# Side-chain recognition between a minibinder and RecX

The target was the regulatory protein RecX from Acidobacteriota: MWRKRSGTPDETKRVVKDAERSRSRTMNRAVRLLAAKPRSVRELRERLLEKLWTDETIVDAVIEKLKGYKYLDDEQFARDVAVSKLRQKPQGKRRLQQSMSQKKLDKDVVDRAIAEAFETMPENELIDQAIAKRLRLKGRPETREDTKKFYDHLLRQGFGFDLIREKISTVVKARFDEESGGDD

The starting minibinder had 70 residues: DEGLSDDERLSKRAHRKAYWKLRFRLLARFVRANGDEGGDDSDSDPNPGATGRFIESYLPAAERAIGALA

Predicted complex (target, then binder):
Amino acid sequence: MWRKRSGTPDETKRVVKDAERSRSRTMNRAVRLLAAKPRSVRELRERLLEKLWTDETIVDAVIEKLKGYKYLDDEQFARDVAVSKLRQKPQGKRRLQQSMSQKKLDKDVVDRAIAEAFETMPENELIDQAIAKRLRLKGRPETREDTKKFYDHLLRQGFGFDLIREKISTVVKARFDEESGGDD
Amino acid sequence: DEGLSDDERLSKRAHRKAYWKLRFRLLARFVRANGDEGGDDSDSDPNPGATGRFIESYLPAAERAIGALA
Repeated sequence: MWRKRSGTPDETKRVVKDAERSRSRTMNRAVRLLAAKPRSVRELRERLLEKLWTDETIVDAVIEKLKGYKYLDDEQFARDVAVSKLRQKPQGKRRLQQSMSQKKLDKDVVDRAIAEAFETMPENELIDQAIAKRLRLKGRPETREDTKKFYDHLLRQGFGFDLIREKISTVVKARFDEESGGDD
Repeated sequence: DEGLSDDERLSKRAHRKAYWKLRFRLLARFVRANGDEGGDDSDSDPNPGATGRFIESYLPAAERAIGALA
């Protein structure tokens, strides 16, 4: 029923018979993993150590070489991930932080990447996209209960309380203006 | 960096991102040219050290050609 996650190796079975061959195999595997997609240093390190024919000394040397040639860069990786997540789904800062906390990245690297992402994709513009999508799917809220559900939805998307309150009041006000025949 | 205007700071950021993307395109091209079997298994390495030499020989030349123009 349960399994070892990610093929966690049994360290008692780790054997490096030929350090030169192990280093060459480790570099080749690292490059093939990076060619598939960019990765954090920690993720790559863990993936390489899944193999029992290499070790921490060899893996760390390979990693340092790749960092020196800028094939590993946690700052740039985190920036790309943050922007990609916001493009896939408009969301607020809190949800983006939560989504990225599961990455194998230092917290301060993640925080800087998120801040930079919102400099180019402001939260107040992203919430408008989320609101437009919700209106298309559920229609304009007509009751207090509908308004609360709308509000709770935006909270779950990670938007700030004050921002949601401001935006929801505009949506509700537009409905009342339409029902009242509009006031110039 | 602290002495840079907002425009200069944004330009450096864009250049770093462009170099970042370029590096991965070149890695993917290298892997395809050197026998991509569709897996990520690195147990076969028919030319030991070739990957390391690719990494070392290309990047310094590319950085000199591109980065020095900034």

All structures and binding outcomes described here were computed, not measured.

## Helix 1 and the connecting loop

Our model estimated that the first candidate, R23D+V31F, greatly diminished binding. In the binder's first helix, R23 had rested against target K70 and Y71, and V31 against target R32 and A35. The variant could not be placed reliably, and either the charge reversal or the bulkier ring may have been responsible.

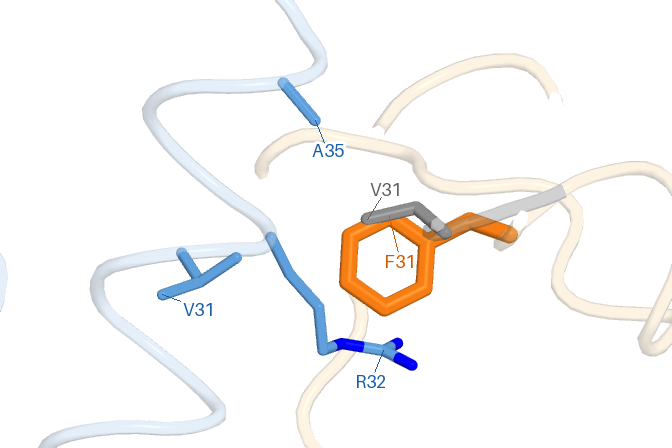
V31F beside target V31, R32 and A35, with the old side chain gray, the new one orange and target residues blue. The close-ups each come from a single predicted structure, whose polar contacts are dashed; the text counts only contacts that most of the models share.

For the S42D+P48A variant, the predicted strength of binding shrank sharply. Binder S42, in the loop, had lain against target N28, while P48, at the start of helix 2, had only grazed target S24. No dependable complex emerged. An added charge or the loss of proline's rigidity might have unsettled this junction.

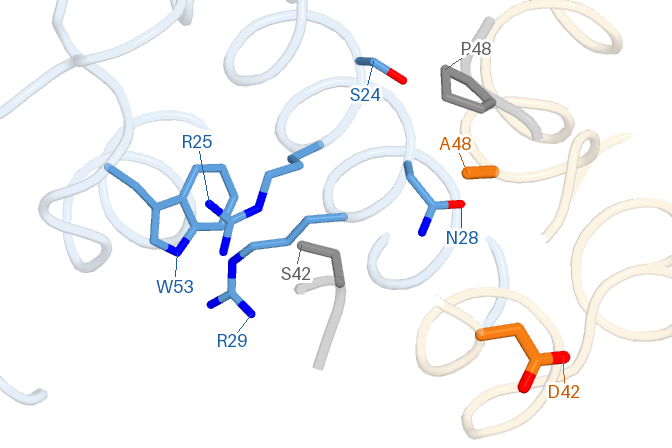
S42D+P48A laid onto the parent's pose, near target S24, R25, N28, R29 and W53.

Taken on its own, R23I appeared to disfavor modelled binding strongly. It left no credible binding arrangement, suggesting that a short, branched hydrocarbon could not replace arginine's reach and polar tip beside target K70 and Y71.

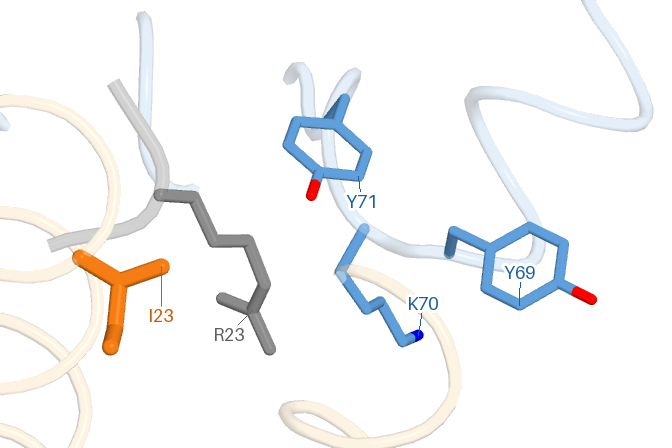
R23I laid onto the parent's pose, beside target Y69, K70 and Y71.

Against the target, the E37G+T51E form was predicted to perform far worse than the parent sequence. Binder E37 had merely brushed target R32, but T51 had hydrogen-bonded to target N28 and touched target V31. The variant's placement was uncertain; forcing a carboxylate against a partly nonpolar surface was one plausible cost.

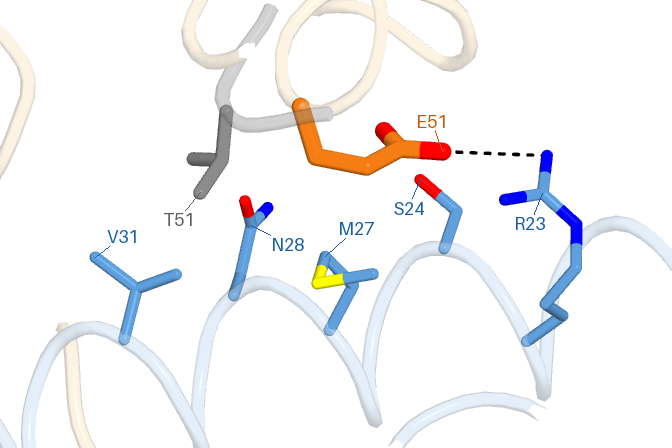
T51E among target S24, M27, N28 and V31.

The model estimated that F24Y+G39R+E56Q weakened binding severely. Binder F24 had fitted against target L34 and P38, G39 had skimmed target R32, and E56 had paired with target K65 while touching Y69. A hydroxyl on a hydrophobic patch, an arginine near another arginine or a neutralized salt bridge could each have hurt, but no trustworthy structure distinguished them.

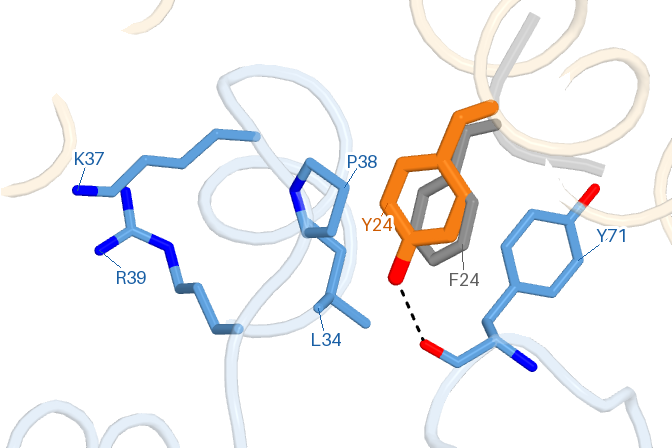
F24Y beside target L34, P38 and Y71.

## The start of helix 2 and the patch around target D80

For the G49E variant, the predicted strength of binding grew. Glycine had hardly reached target S24, whereas glutamate lay along target R21 and formed a salt bridge with it, a likely source of the benefit. In the binder's loop, D40 also gained a salt bridge to target R39, and D45 engaged target N28 and R32. This candidate replaced the starting design as the parent sequence.

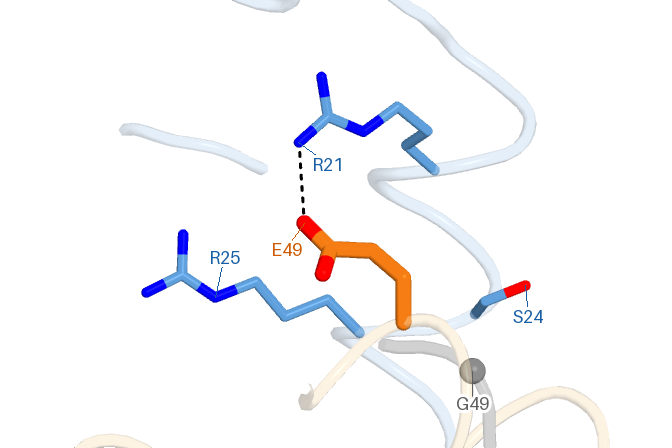
G49E near target R21, S24 and R25, with the old binder laid onto the new pose.

Taken as a pair, K17R+G52A appeared to favor modelled binding. Binder R17 remained near the like charge of target R87, but now lay against target D80 and V83 and paired with the D80 carboxylate, a natural partner for its guanidinium group. Binder A52 met target S24 and made a backbone hydrogen bond to target N28. Elsewhere, binder R16 gained a salt bridge to target E116, while W20 lost its hydrogen bond to target D80 and D40 its bridge to target R39. Both changes were carried forward, their shares unresolved.

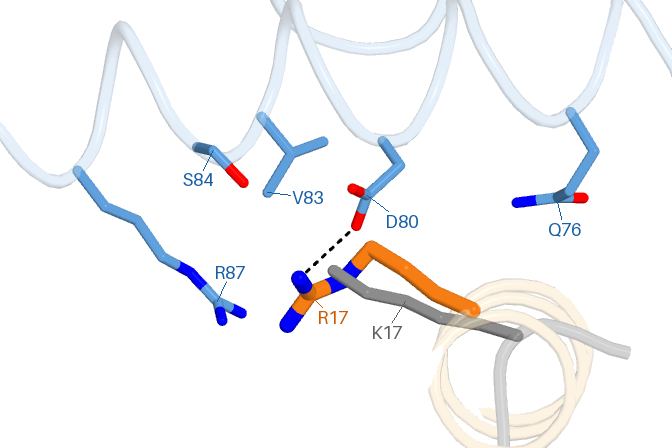
K17R with target D80, V83, S84 and R87.

The R17Y+W20Q+A28F form performed far worse than the parent sequence in the predictions. It removed the binder's R17 charge opposite target D80 and the W20 ring that had spanned target P38, Y71, D73, Q76, F77 and D80. It also added bulk where A28 had just reached target A35. No reliable complex resulted, though glutamine seemed unlikely to cover so broad a surface.

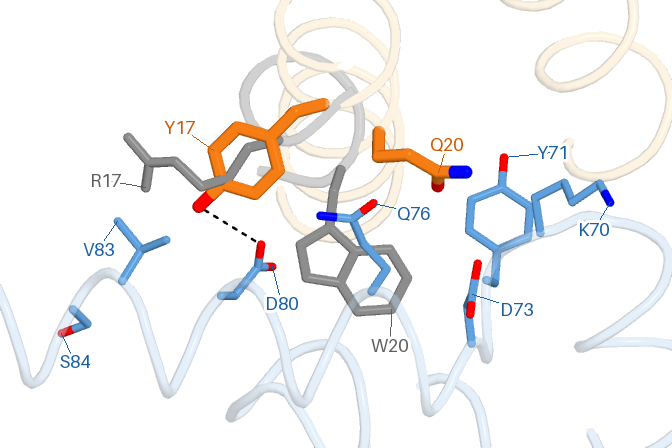
R17Y+W20Q near target Y71, D73, Q76, D80 and V83.

## Along the two helices

Our model estimated that S42N+I55V diminished binding. Binder N42 made only glancing contact with target R32, and V55, one carbon smaller than isoleucine, no longer held target N28 and V31. Nearby, binder A52 lost its hydrogen bond to target N28 and E56 its salt bridge to target K65, consistent with a loosened helix 2.

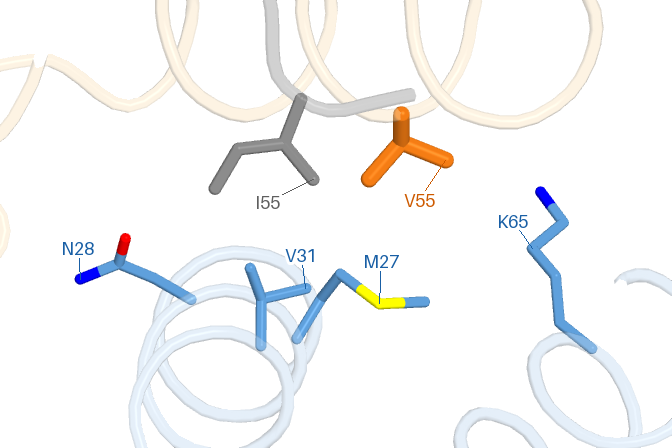
I55V beside target M27, N28, V31 and K65.

For the Y19L variant, the computed strength of binding shrank. Neither residue made lasting contact with RecX, so direct contacts did not explain the result. The effect may have been indirect: binder L10, R16 and W20 lost contacts with target T120, E116 and Y71, respectively, although others formed.

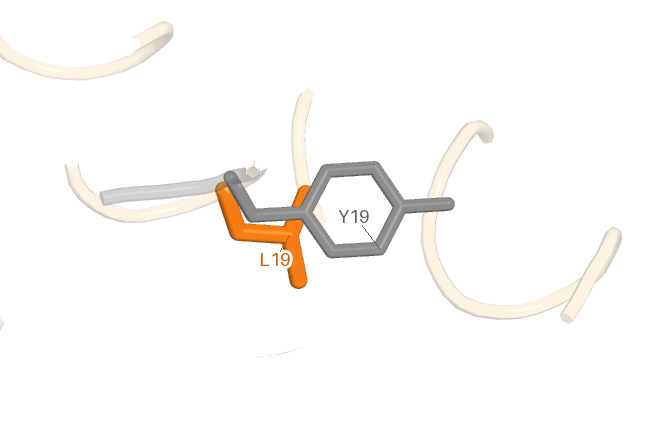
Y19L, with no target residue close enough to be drawn.

Taken together, E56I+L59S appeared to disfavor predicted binding heavily. Binder E56 had formed salt bridges with target R23 and K65, and L59 had nestled against target Y69 and Y71. The variant had no convincing placement, perhaps because it offered a hydrocarbon to charged partners and a small polar group to aromatic ones.

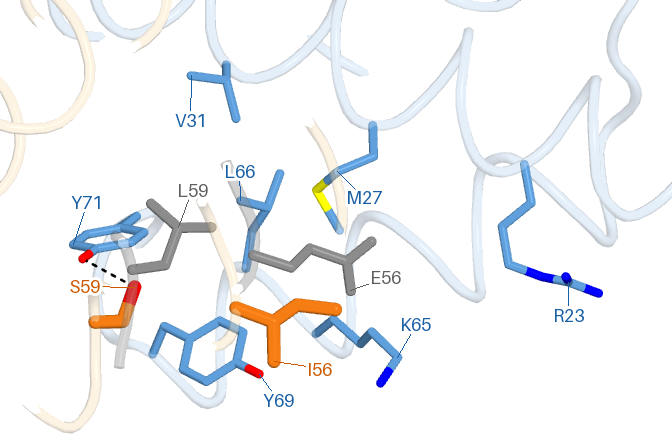
E56I+L59S among target R23, M27, K65, Y69 and Y71.

Against the target, the K21R+D36L+E63S form was predicted to perform better than the parent sequence. Binder R21 settled against target D80 in a salt bridge, where lysine had scarcely made contact. Binder S63 exchanged glutamate's packing against target Y69 and K70 for a hydrogen bond to the Y69 backbone, and L36 only brushed target R32. Either new polar link may have helped, and all three changes entered the parent sequence.

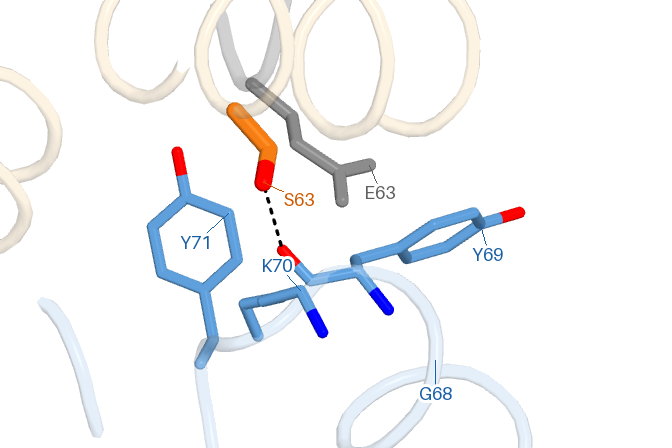
E63S beside target G68, Y69, K70 and Y71.

## The surfaces around target N28 and Y71

Our model estimated that A52Q left binding essentially unchanged. Glutamine kept the contact with target S24 and the backbone hydrogen bond to target N28, and also reached target M27. Binder E56, however, lost its salt bridge to target R23, possibly offsetting the added contact. Alanine was retained.

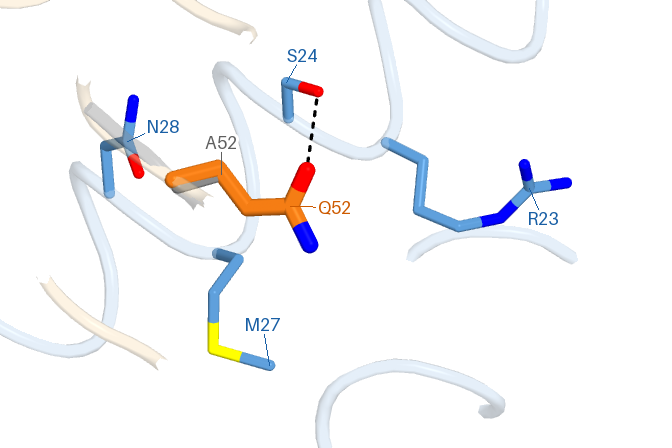
A52Q with target R23, S24, M27 and N28.

For S42N+I55V, now made in the newer parent sequence, the predicted strength of binding persisted. This time binder V55 kept hold of target V31 while losing N28, and N42 lightly touched target R25 and N28. The cost of this pair thus seemed to depend on the surrounding sequence. It was not carried forward.

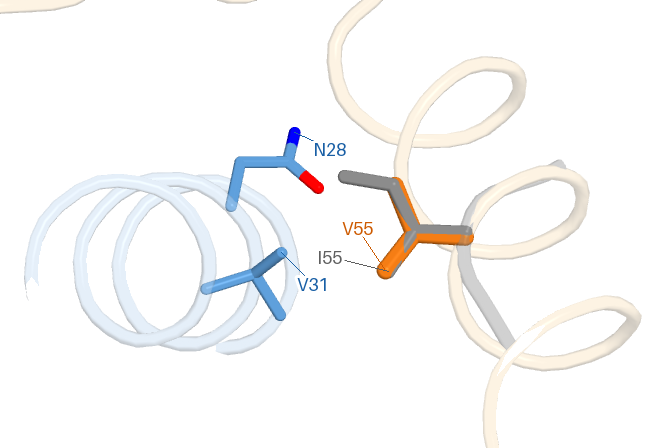
I55V beside target N28 and V31.

Taken as a set, R23A+L27F+Y58R appeared to disfavor computed binding strongly. Binder R23 had lain along target K70 and Y71 and hydrogen-bonded to the K70 backbone. Binder L27 had sat against target L34, A35 and Y71, with Y58 at the fringe of that tyrosine. The bound arrangement was unresolved. Losing the arginine echoed the earlier changes at position 23, but crowding or the new charge could also have contributed.

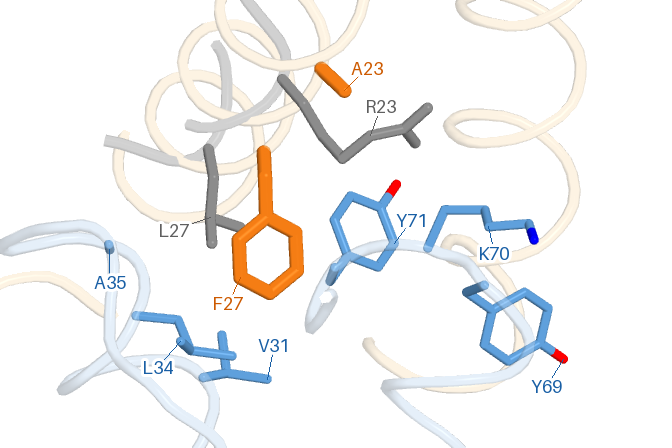
R23A+L27F near target L34, A35, K70 and Y71.

The P46T+E49D+S63V form was predicted to perform far worse than the parent sequence. None of the new residues held a stable contact. Binder P46 had only skirted target R21, but E49 had formed a salt bridge with it, which aspartate may have been too short to keep. Valine lacked serine's hydroxyl, and the hydrogen bond to the backbone of target Y69 disappeared, as did that from binder R23 to target K70.

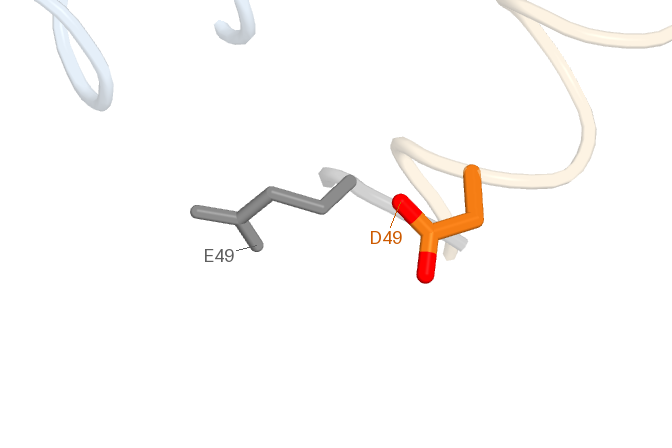
E49D, with the old binder laid onto the new pose and no target residue close enough to be drawn.

Our model estimated that A52E+I55V diminished binding. Binder E52 lost alanine's contacts with target S24 and N28, and V55 met target M27 instead of N28 and V31. In the loop, binder S42 gained backbone hydrogen bonds to target R25 and W53, while D43 lost its salt bridge to target R25. Since glutamine at 52 and valine at 55 had been tolerated in separate variants of this parent, the new charge or the combination was the likelier cause.

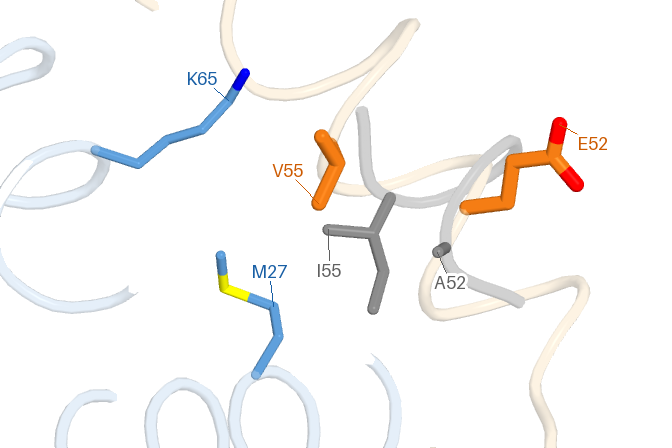
A52E+I55V near target M27 and K65, with the old binder laid onto the new pose.

## The interface as a whole

The best candidate overall carried K17R+K21R+D36L+G49E+G52A+E63S. It was predicted to bind far better than the starting design, with a confidently modelled interface.

Its sequence was: DEGLSDDERLSKRAHRRAYWRLRFRLLARFVRANGLEGGDDSDSDPNPEATARFIESYLPAASRAIGALA

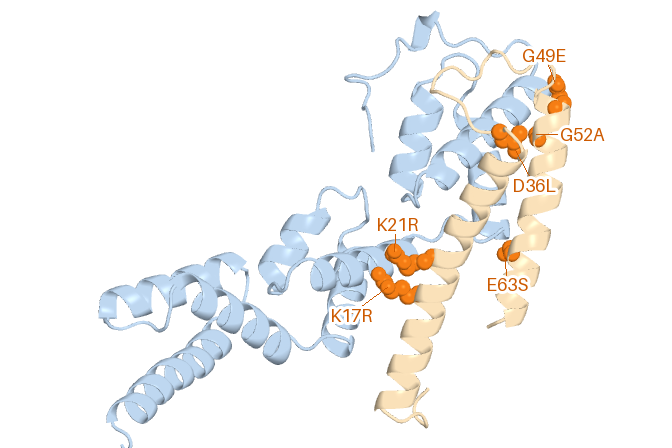
The whole final complex, with RecX pale blue, the binder pale orange and side chains that differ from the start as orange spheres.

On helix 1, the predictions favored arginines at binder positions 17 and 21 facing target D80, and another at 23 beside target K70 and Y71. Binder W20, F24 and L27 supplied aromatic and aliphatic cover for target L34, A35, P38, Y71 and F77, although each was altered only alongside other changes. Tyrosine was preferred to leucine at 19 despite making no lasting contact.

On helix 2, the favored binder had glutamates at 49 and 56, the first reaching target R21 and the second target R23 and K65. It had uncharged residues at 51 and 52 near target N28, aliphatic side chains at 55 and 59 against target V31, Y69 and Y71, and serine at 63 beside the backbone of target Y69.

The predictions argued against replacing binder R23, and against combinations that shrank W20 or L59, enlarged F24, L27 or V31, shortened E49, neutralized E56, or placed an acid at binder positions 42, 51 or 52.